The target is a PTS EIIA type-2 domain-containing protein from an Actinomycetes bacterium.

Target sequence (possibly a single domain): MLIYKDNIFIDPAINNRQELFDLFNKKLFKKGFVKKGFYRALIERERSYPTGLCVENINIALPHTNPDMVIRETVAVATVKSPVSFGKMGDPDSTIGVSIIFLLLIKNKKAKFYHNLLNKIKNSDILHKIYESDNSQALCLLLIKLLNT

Starting antibody Fv, numbered sequentially along each chain: VH: EVQLQESGPSLVKPSQTLSLTCSVTGDSVTNGFWSWIRKFPGNKLEYMGYIDDDGSTDYHPSLKSRISITRDTSKNQHYLQLSSVTTEDTATYYCANHGLQYWGEGTLVTVSA VL: DIVLTQSPATLSVTPGDSVSLSCRASQSIFNLLHWYQQKSHESPRLLIKYASNLLSGIPSRFSGSGSGTDFTLSINSVETEDFGMYFCQQSEDDPYTFGGGTKLEIK

Backbone model:
Amino acid sequence: MLIYKDNIFIDPAINNRQELFDLFNKKLFKKGFVKKGFYRALIERERSYPTGLCVENINIALPHTNPDMVIRETVAVATVKSPVSFGKMGDPDSTIGVSIIFLLLIKNKKAKFYHNLLNKIKNSDILHKIYESDNSQALCLLLIKLLNT
Amino acid sequence: EVQLQESGPSLVKPSQTLSLTCSVTGDSVTNGFWSWIRKFPGNKLEYMGYIDDDGSTDYHPSLKSRISITRDTSKNQHYLQLSSVTTEDTATYYCANHGLQYWGEGTLVTVSA
Amino acid sequence: DIVLTQSPATLSVTPGDSVSLSCRASQSIFNLLHWYQQKSHESPRLLIKYASNLLSGIPSRFSGSGSGTDFTLSINSVETEDFGMYFCQQSEDDPYTFGGGTKLEIK
């Protein structure tokens, strides 16, 4: 899995989930990671299958789309000082304020990758290190470690 | 709170280059996209282009041959240059942040001999 | 370019009336449609993002609806400070484009 510093956003200037997904879409489409229509696909899937989750006393989200929208596999990450509202996984009528967003660009074995990622983050303090990072290069190295071990 | 302020000449002669400065406070010009928009007489708004956080730009196709958007991160400013202006470039020019939520006050630029 | 067509061009109303302003896109833009108010000698003021998300500080009498190609800005019980120009703007495709505007004026 290749991880790119340019797909890491530390406290970006956004106010809600739609602005965050819009930012992800504009950056990733311009750089050739996703197909046109990715924003709509992301919004609609998160509405139908919310990904908000509390792990290690940090609320995270793991948004993703159908694989056919992905050109190049990667993970994009945003950390936010002001929590962004996401629907809670398994409870679409509840919301939680999310501080770390892992945007998953996965073409193959999506379910296996997703479950492996969840297992890795709940058995370490890596989320707190990610949240506290103020340097996109350092955060990129943390993500490489997380995703490739 | 994010604040933006345009500055530059109010009168430019045809064939000259229009140059405007947007001064930003309350956010960094390296955070997100920074845009220029103009409003023609008759209330027509035109999105001219933007500079993003990595310094790359994207311009309206009709302006691509004569527009330049740049920035100076040490001054927290971004700039518009529009070359070879004509009277059809007379407009109020605005700078705005990513998402077009925060706009400058606008500056009227008249192109006249 | 995606063309946004606003109608009517002018809407004359009495304070207290409820109104709807239309914006139609030349192709689907999903929910990537935003609404602005501009009063004389002021900068545009963002009212609604993503068709229906009312910005903080905007009065609740403003609401937005629609998806795809047809969008509506509604004002329930127009107040005197609401008169001015209203513009829609799309962010689905580059370049971003604006509608031609609707002038809301006192009858």
């Amino acid at each position: 899995m290749l991880i790119y510093k340019d797909n890491i956003f530390i406290d970006p200037a956004i106010n809600n989930r739609q602005e965050l997904f819009d930012l992800f879409n504009k950056k990733l489409f311009k750089k050739g990671f996703v197909k046109k229509g990715f924003y709509r696909a992301l919004i609609e899937r998160e509405r139908s299958y919310p990904t908000g989750l509390c792990v290690e006393n940090i609320n995270i989200a793991l948004p993703h789309t159908n694989p056919d929208m992905v050109i190049r596999e990667t993970v994009a990450v945003a950390t936010v000082k002001s929590p962004v509202s996401f629907g809670k996984m398994g409870d679409p009528d509840s919301t939680i304020g999310v501080s770390i967003i892992f945007l998953l660009l996965i073409k193959n074995k999506k379910a296996k990758f997703y479950h492996n990622l969840l297992n890795k983050i709940k058995n370490s303090d890596i989320l707190h290190k990610i949240y506290e990072s103020d340097n996109s290069q350092a955060l990129c190295l943390l993500l490489i470690k997380l995703l490739n071990t | 709170e994010v604040q933006l302020q345009e500055s530059g000449p109010s009168l430019v002669k045809p064939s000259q280059t229009l140059s405007l400065t947007c001064s930003v406070t309350g956010d960094s010009v390296t955070n997100g996209f920074w845009s220029w928009i103009r409003k023609f007489p008759g209330n027509k708004l035109e999105y001219m282009g933007y500079i993003d956080d990595d310094g790359s730009t994207d311009y309206h196709p009709s302006l691509k041959s004569r527009i330049s958007i740049t920035r100076d991160t040490s001054k927290n400013q971004h700039y518009l240059q529009l070359s070879s202006v004509t009277t059809e470039d007379t407009a109020t020019y605005y700078c705005a942040n990513h998402g077009l939520q925060y706009w400058g006050e606008g500056t009227l630029v008249t192109v006249s001999a | 370019d995606i063309v946004l067509t606003q109608s009517p061009a002018t809407l004359s109303v009495t304070p207290g009336d409820s109104v709807s302003l239309s914006c139609r896109a030349s192709q689907s833009i999903f929910n990537l449609l935003h609404w602005y108010q501009q009063k004389s000698h002021e900068s545009p003021r963002l009212l609604i993002k993503y068709a229906s998300n009312l910005l903080s500080g905007i009065p609740s009498r403003f609401s937005g609806s629609g998806s795809g190609t047809d969008f509506t800005l509604s004002i329930n019980s127009v107040e005197t400070e609401d008169f001015g120009m209203y513009f829609c703007q799309q962010s689905e495709d580059d370049p971003y484009t604006f509608g031609g505007g609707t002038k809301l004026e006192i009858k």

All structures and binding changes here come from computational predictions of the interface, not from measurements.

## Variant 1: VH D53P

Per the model, VH D53P probably lowers affinity for the target relative to the starting design. In CDR-H2, Asp53 forms a salt bridge with target Lys27, whereas proline finds no lasting contact. VH Asp54 picks up a bridge to that lysine, but VH Phe33 stops resting against it, and VH Ser56 loses its hydrogen bond to target Lys30.

Because the losses reach beyond the swapped residue, proline's constrained backbone may matter more than the missing charge. The starting design stays the baseline.

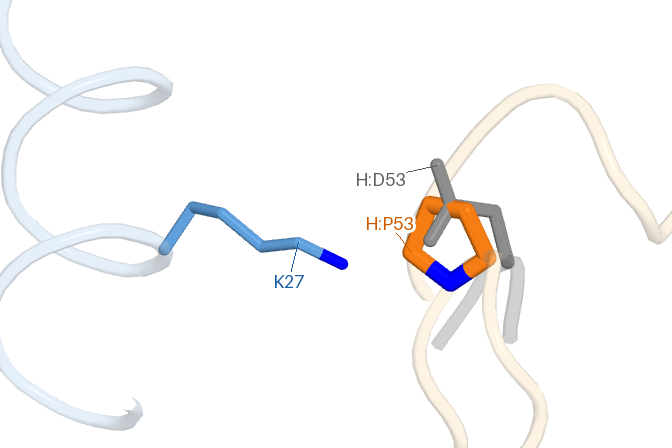
VH D53P beside target Lys27, with the old side chain in gray, the new one in orange and the target in blue. Each close-up shows one of several predicted models, with close polar atoms joined by dashes; the text counts only contacts that most of the models share.

## Variant 2: VH N31R/W34Q

VH N31R/W34Q — predicted call: better. In CDR-H1, Asn31 only grazes the target loop of Asp11, Pro12 and Ala13. The longer, positively charged arginine forms a salt bridge with Asp11, hydrogen bonds to the backbone of Asp11 and Pro12, and lies against Ala13. VH position 34 has no consistent target contact as either tryptophan or glutamine.

CDR-H2 gives something up: Asp52 and Ser56 lose their bonds to target Lys30, and Asp54 its bridge to target Lys31. The new hold on the loop plausibly outweighs this, though the effects of the two swaps cannot be separated. Both enter the baseline.

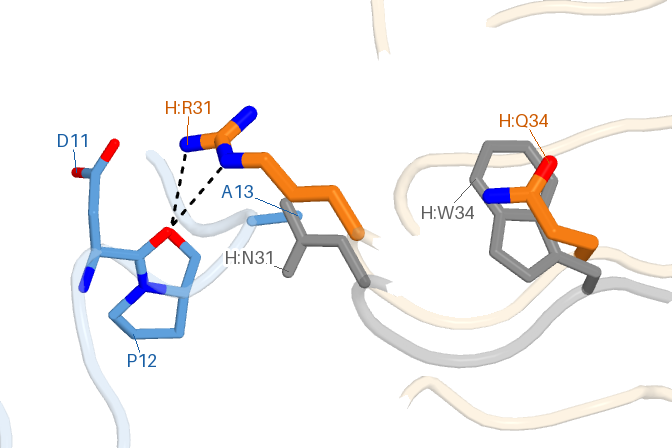
VH N31R/W34Q with target Asp11, Pro12 and Ala13.

## Variant 3: VH S56V/VL Y50D

With VH S56V/VL Y50D, the binder is now expected to bind the target far less readily. In the baseline, Tyr50 of CDR-L2 lies against Gln18, Glu19 and Asp22 on a target helix and hydrogen bonds to Asp22, while VH Ser56 only brushes target Lys30.

The variant cannot be placed reliably on the target, so its contacts are unknown. Replacing an aromatic ring with a short acid beside acidic target residues is a likely cost, but the valine may contribute too. Neither swap is kept.

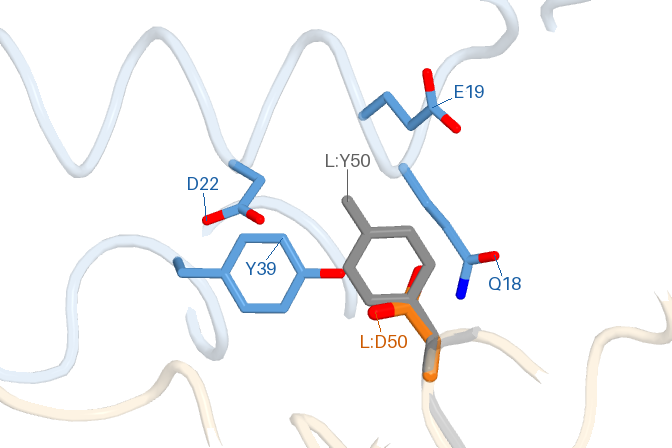
VL Y50D overlaid on the baseline pose, with target Gln18, Glu19, Asp22 and Tyr39.

## Variant 4: VL Y50N

The predicted effect of VL Y50N on binding is strongly negative. This time the tyrosine is replaced alone, by a neutral residue, and again no trustworthy binding geometry emerges. Asparagine can form hydrogen bonds, but probably lacks the reach to target Asp22 and the broad surface that tyrosine lays on the helix. Losing the tyrosine is therefore costly even without an added negative charge. The baseline stands.

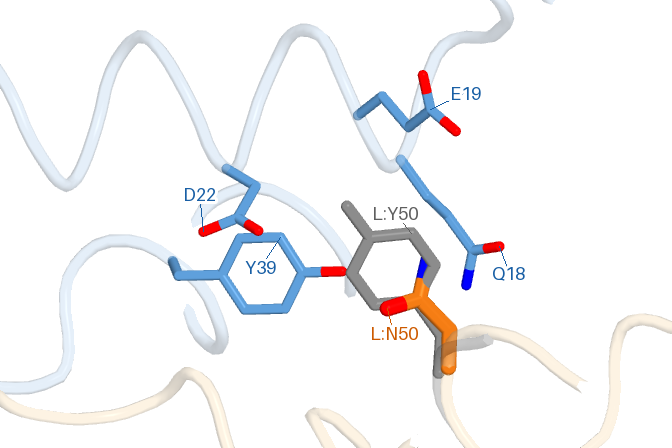
VL Y50N placed on the baseline pose, near target Gln18, Glu19, Asp22 and Tyr39.

## Variant 5: VH D54P/VL Y50E

For VH D54P/VL Y50E, the computed binding outlook is likely very negative. VH Asp54 has only marginal contact with target Lys27 in the baseline, whereas VL Tyr50 is closely engaged. The variant's pose is too uncertain to read. Glutamate would bring a negative charge toward target Glu19 and Asp22 without replacing the ring, and proline may separately distort CDR-H2. Both swaps are dropped.

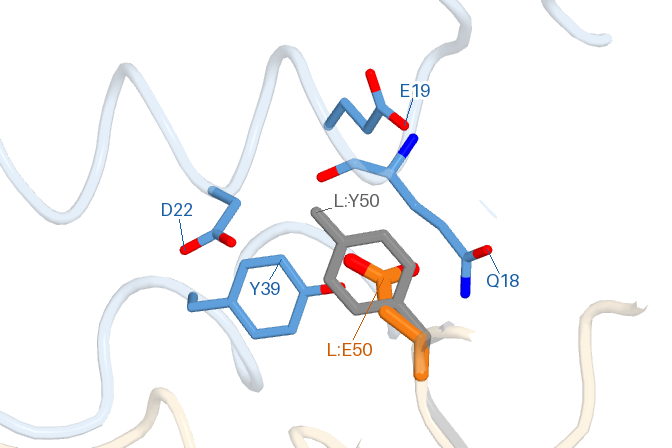
VL Y50E superimposed on the baseline pose, with target Gln18, Glu19, Asp22 and Tyr39.

## Variant 6: VL F30L

Per the model, VL F30L probably lowers affinity sharply. Phe30 in CDR-L1 nestles against target Tyr39, Arg40 and Ile43, another helical patch. With leucine, the model finds no dependable arrangement of the complex. Leucine is also hydrophobic, so this patch seems to need the size or flat aromatic face of phenylalanine. The baseline keeps Phe30.

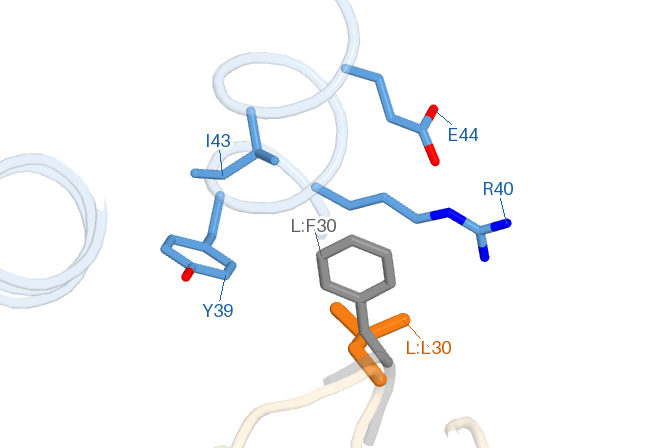
VL F30L with target Tyr39, Arg40, Ile43 and Glu44.

## Variant 7: VH R31Y/Q101N

VH R31Y/Q101N — predicted call: worse. VH Tyr31 preserves the hydrogen bonds to the backbone of target Asp11 and Pro12 and sits against Pro12 and Ala13, but cannot form arginine's salt bridge with Asp11. In CDR-H3, Gln101 hydrogen bonds to target Asn15, while the shorter asparagine merely skims target Asn15 and Glu19. Either loss could explain the decline, and the baseline is unchanged.

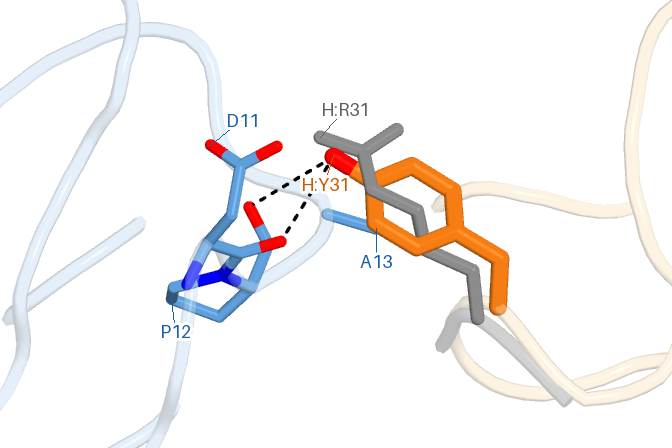
VH R31Y beside target Asp11, Pro12 and Ala13.

## Variant 8: VH S56D

With VH S56D, the binder is now predicted to bind the target more readily. Direct contacts do not explain this, since aspartate, like serine, only brushes target Lys30. Nearby, however, VH Asp54 gains a salt bridge with target Lys27. Extra negative charge on CDR-H2 plausibly suits a target helix presenting Lys27, Lys30 and Lys31. The swap joins the baseline.

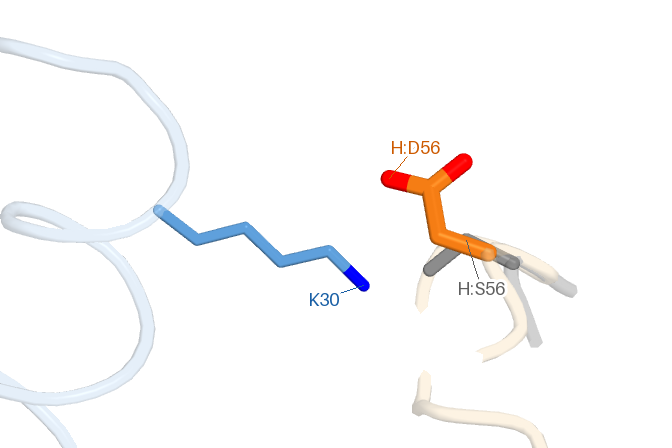
VH S56D next to target Lys30.

## Variant 9: VL D94E

The modelled effect of VL D94E on binding is about neutral. Asp94 in CDR-L3 makes glancing contact with target Lys26, and the longer glutamate holds no regular contact. Elsewhere, VH Asp58 gains a salt bridge with target Lys30 while VL Tyr96 loses its hydrogen bond to target Lys26. These changes may offset each other, and the swap is not carried forward.

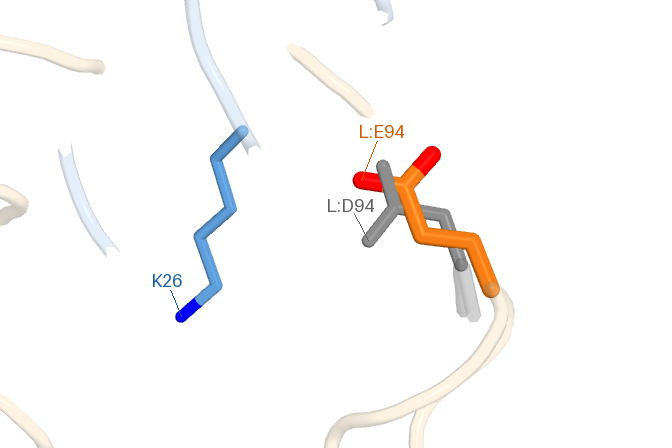
VL D94E with target Lys26.

## Variant 10: VL Y50K

For VL Y50K, the predicted binding outlook is likely very negative. Lysine might look like a good partner for target Glu19 and Asp22, yet the variant has no reliable placement. Acidic, neutral and basic replacements have now all appeared in much poorer variants. This suggests that the site depends on tyrosine's ring and well-placed hydroxyl more than on charge. The baseline retains VL Tyr50.

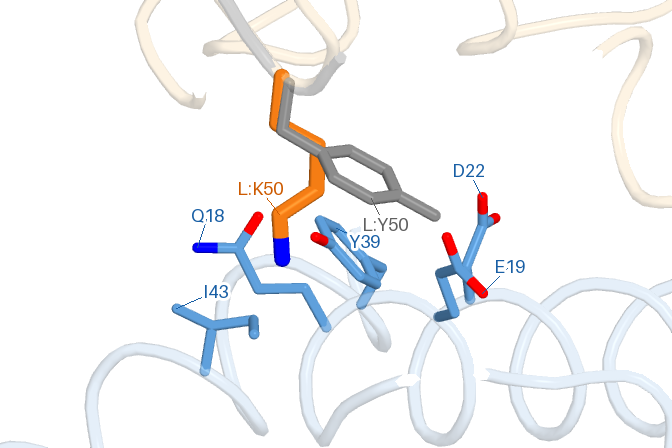
VL Y50K overlaid on the baseline pose, with target Gln18, Glu19, Asp22, Tyr39 and Ile43.

## Variant 11: VL Q27T

Per the model, VL Q27T probably leaves affinity about the same. Gln27 in CDR-L1 only just reaches target Lys36, and threonine has no persistent contact. There appears to be little to lose at this edge of the interface. The baseline keeps the glutamine.

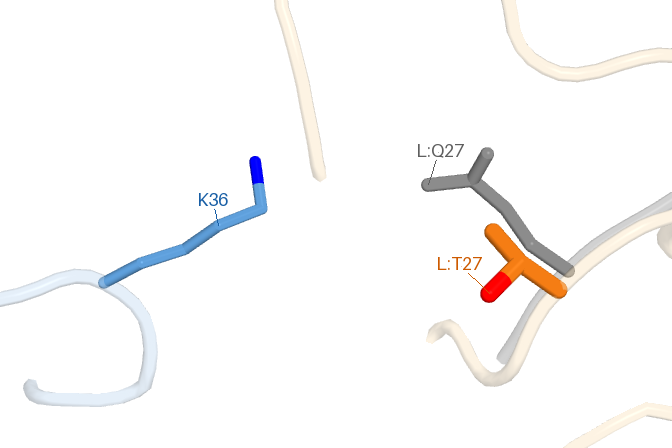
VL Q27T near target Lys36.

## Variant 12: VH D53L

VH D53L — predicted call: better. The swap gives up the salt bridge from VH Asp53 to target Lys27, and leucine instead makes light contact with the nonpolar target residues Phe9, Pro12 and Leu23. Meanwhile, VH Arg31 settles against target Asp11 and gains a backbone-to-backbone hydrogen bond with target Ala13.

Neighboring CDR-H2 aspartates can pair with the lysine, so this acid may be dispensable. Unlike the earlier proline, leucine offers a projecting hydrophobic side chain without locking the backbone. Its own contacts are faint, so part of the gain may come from the closer fit of CDR-H1. The swap enters the baseline.

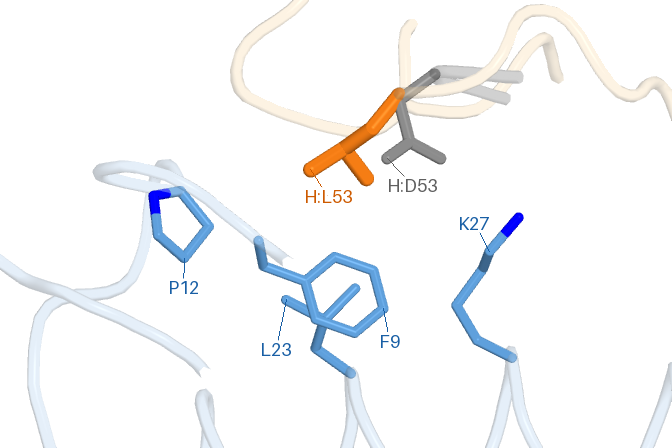
VH D53L with target Phe9, Pro12, Leu23 and Lys27.

## Variant 13: VH R31N/D56S

With VH R31N/D56S, the binder is now expected to bind the target far less readily. Both positions return to their starting residues. VH Asn31 keeps the backbone hydrogen bond with target Ala13 but loses arginine's other interactions with that loop, including the bridge to Asp11. VH Asp56, which in this baseline forms salt bridges with target Lys27 and Lys31, becomes a serine that only grazes target Lys30 and Lys31.

VH Leu53 gains closer contact with target Phe9, evidently too little to compensate. The lost charge pairs probably drive the drop, though each swap's share is unknown. Neither reversion is kept.

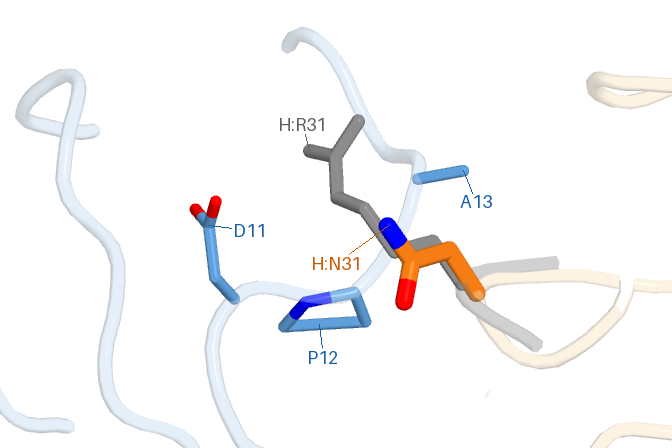
VH R31N beside target Asp11, Pro12 and Ala13.

## Variant 14: VH R31H/VL Y50N

The computed effect of VH R31H/VL Y50N on binding is strongly negative. The variant removes both the arginine that holds the target's Asp11 loop and the tyrosine that covers target Gln18, Glu19 and Asp22, and its own contacts cannot be assigned with confidence. Histidine is shorter and mostly uncharged, so it may substitute poorly. However, VL Y50N alone already causes a large predicted loss, so little can be concluded about histidine. The baseline stands.

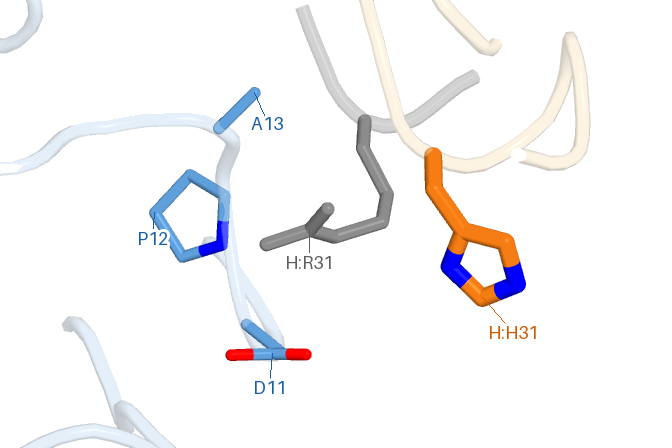
VH R31H placed on the baseline pose, with target Asp11, Pro12 and Ala13.

## Final design and what the target favors

The best design overall is variant 12, which carries VH N31R/W34Q/D53L/S56D and an unchanged VL. It is predicted to bind far better than the start, with a confidently modelled interface.

Final sequence: VH: EVQLQESGPSLVKPSQTLSLTCSVTGDSVTRGFQSWIRKFPGNKLEYMGYIDLDGDTDYHPSLKSRISITRDTSKNQHYLQLSSVTTEDTATYYCANHGLQYWGEGTLVTVSA VL: DIVLTQSPATLSVTPGDSVSLSCRASQSIFNLLHWYQQKSHESPRLLIKYASNLLSGIPSRFSGSGSGTDFTLSINSVETEDFGMYFCQQSEDDPYTFGGGTKLEIK

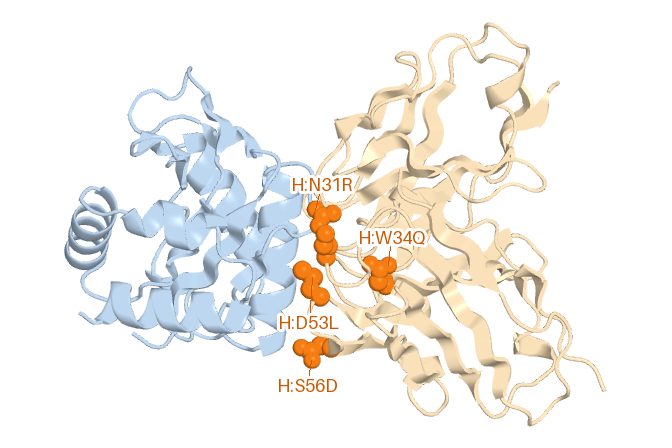
The whole final complex, with the target in pale blue, the binder in pale orange and the side chains that differ from the start as orange spheres.

On VL, the predictions favor aromatic side chains against the target's helices: Tyr50 on target Gln18, Glu19 and Asp22, and Phe30 on target Tyr39, Arg40 and Ile43. Around them, VL Lys49, Asp93 and Asp94 pair with target Glu19, Lys36 and Lys26, respectively.

On VH, they favor a long, positive hydrogen-bond donor at position 31 for the target's Asp11 to Ala13 loop, and a glutamine at 101 that reaches target Asn15, although neither position is ever changed alone. CDR-H2 does best with acids at 52, 54 and 56 facing target Lys27 and Lys31, even with VH Asp54 close to target Asp6, and with a hydrophobic leucine at 53.

The predictions argue against polar or charged replacements for VL Tyr50, leucine at VL 30, proline at VH 53, and removing the charges at VH 31 and 56 together. The mild swaps tried at VL 27 and 94 bring no clear predicted benefit.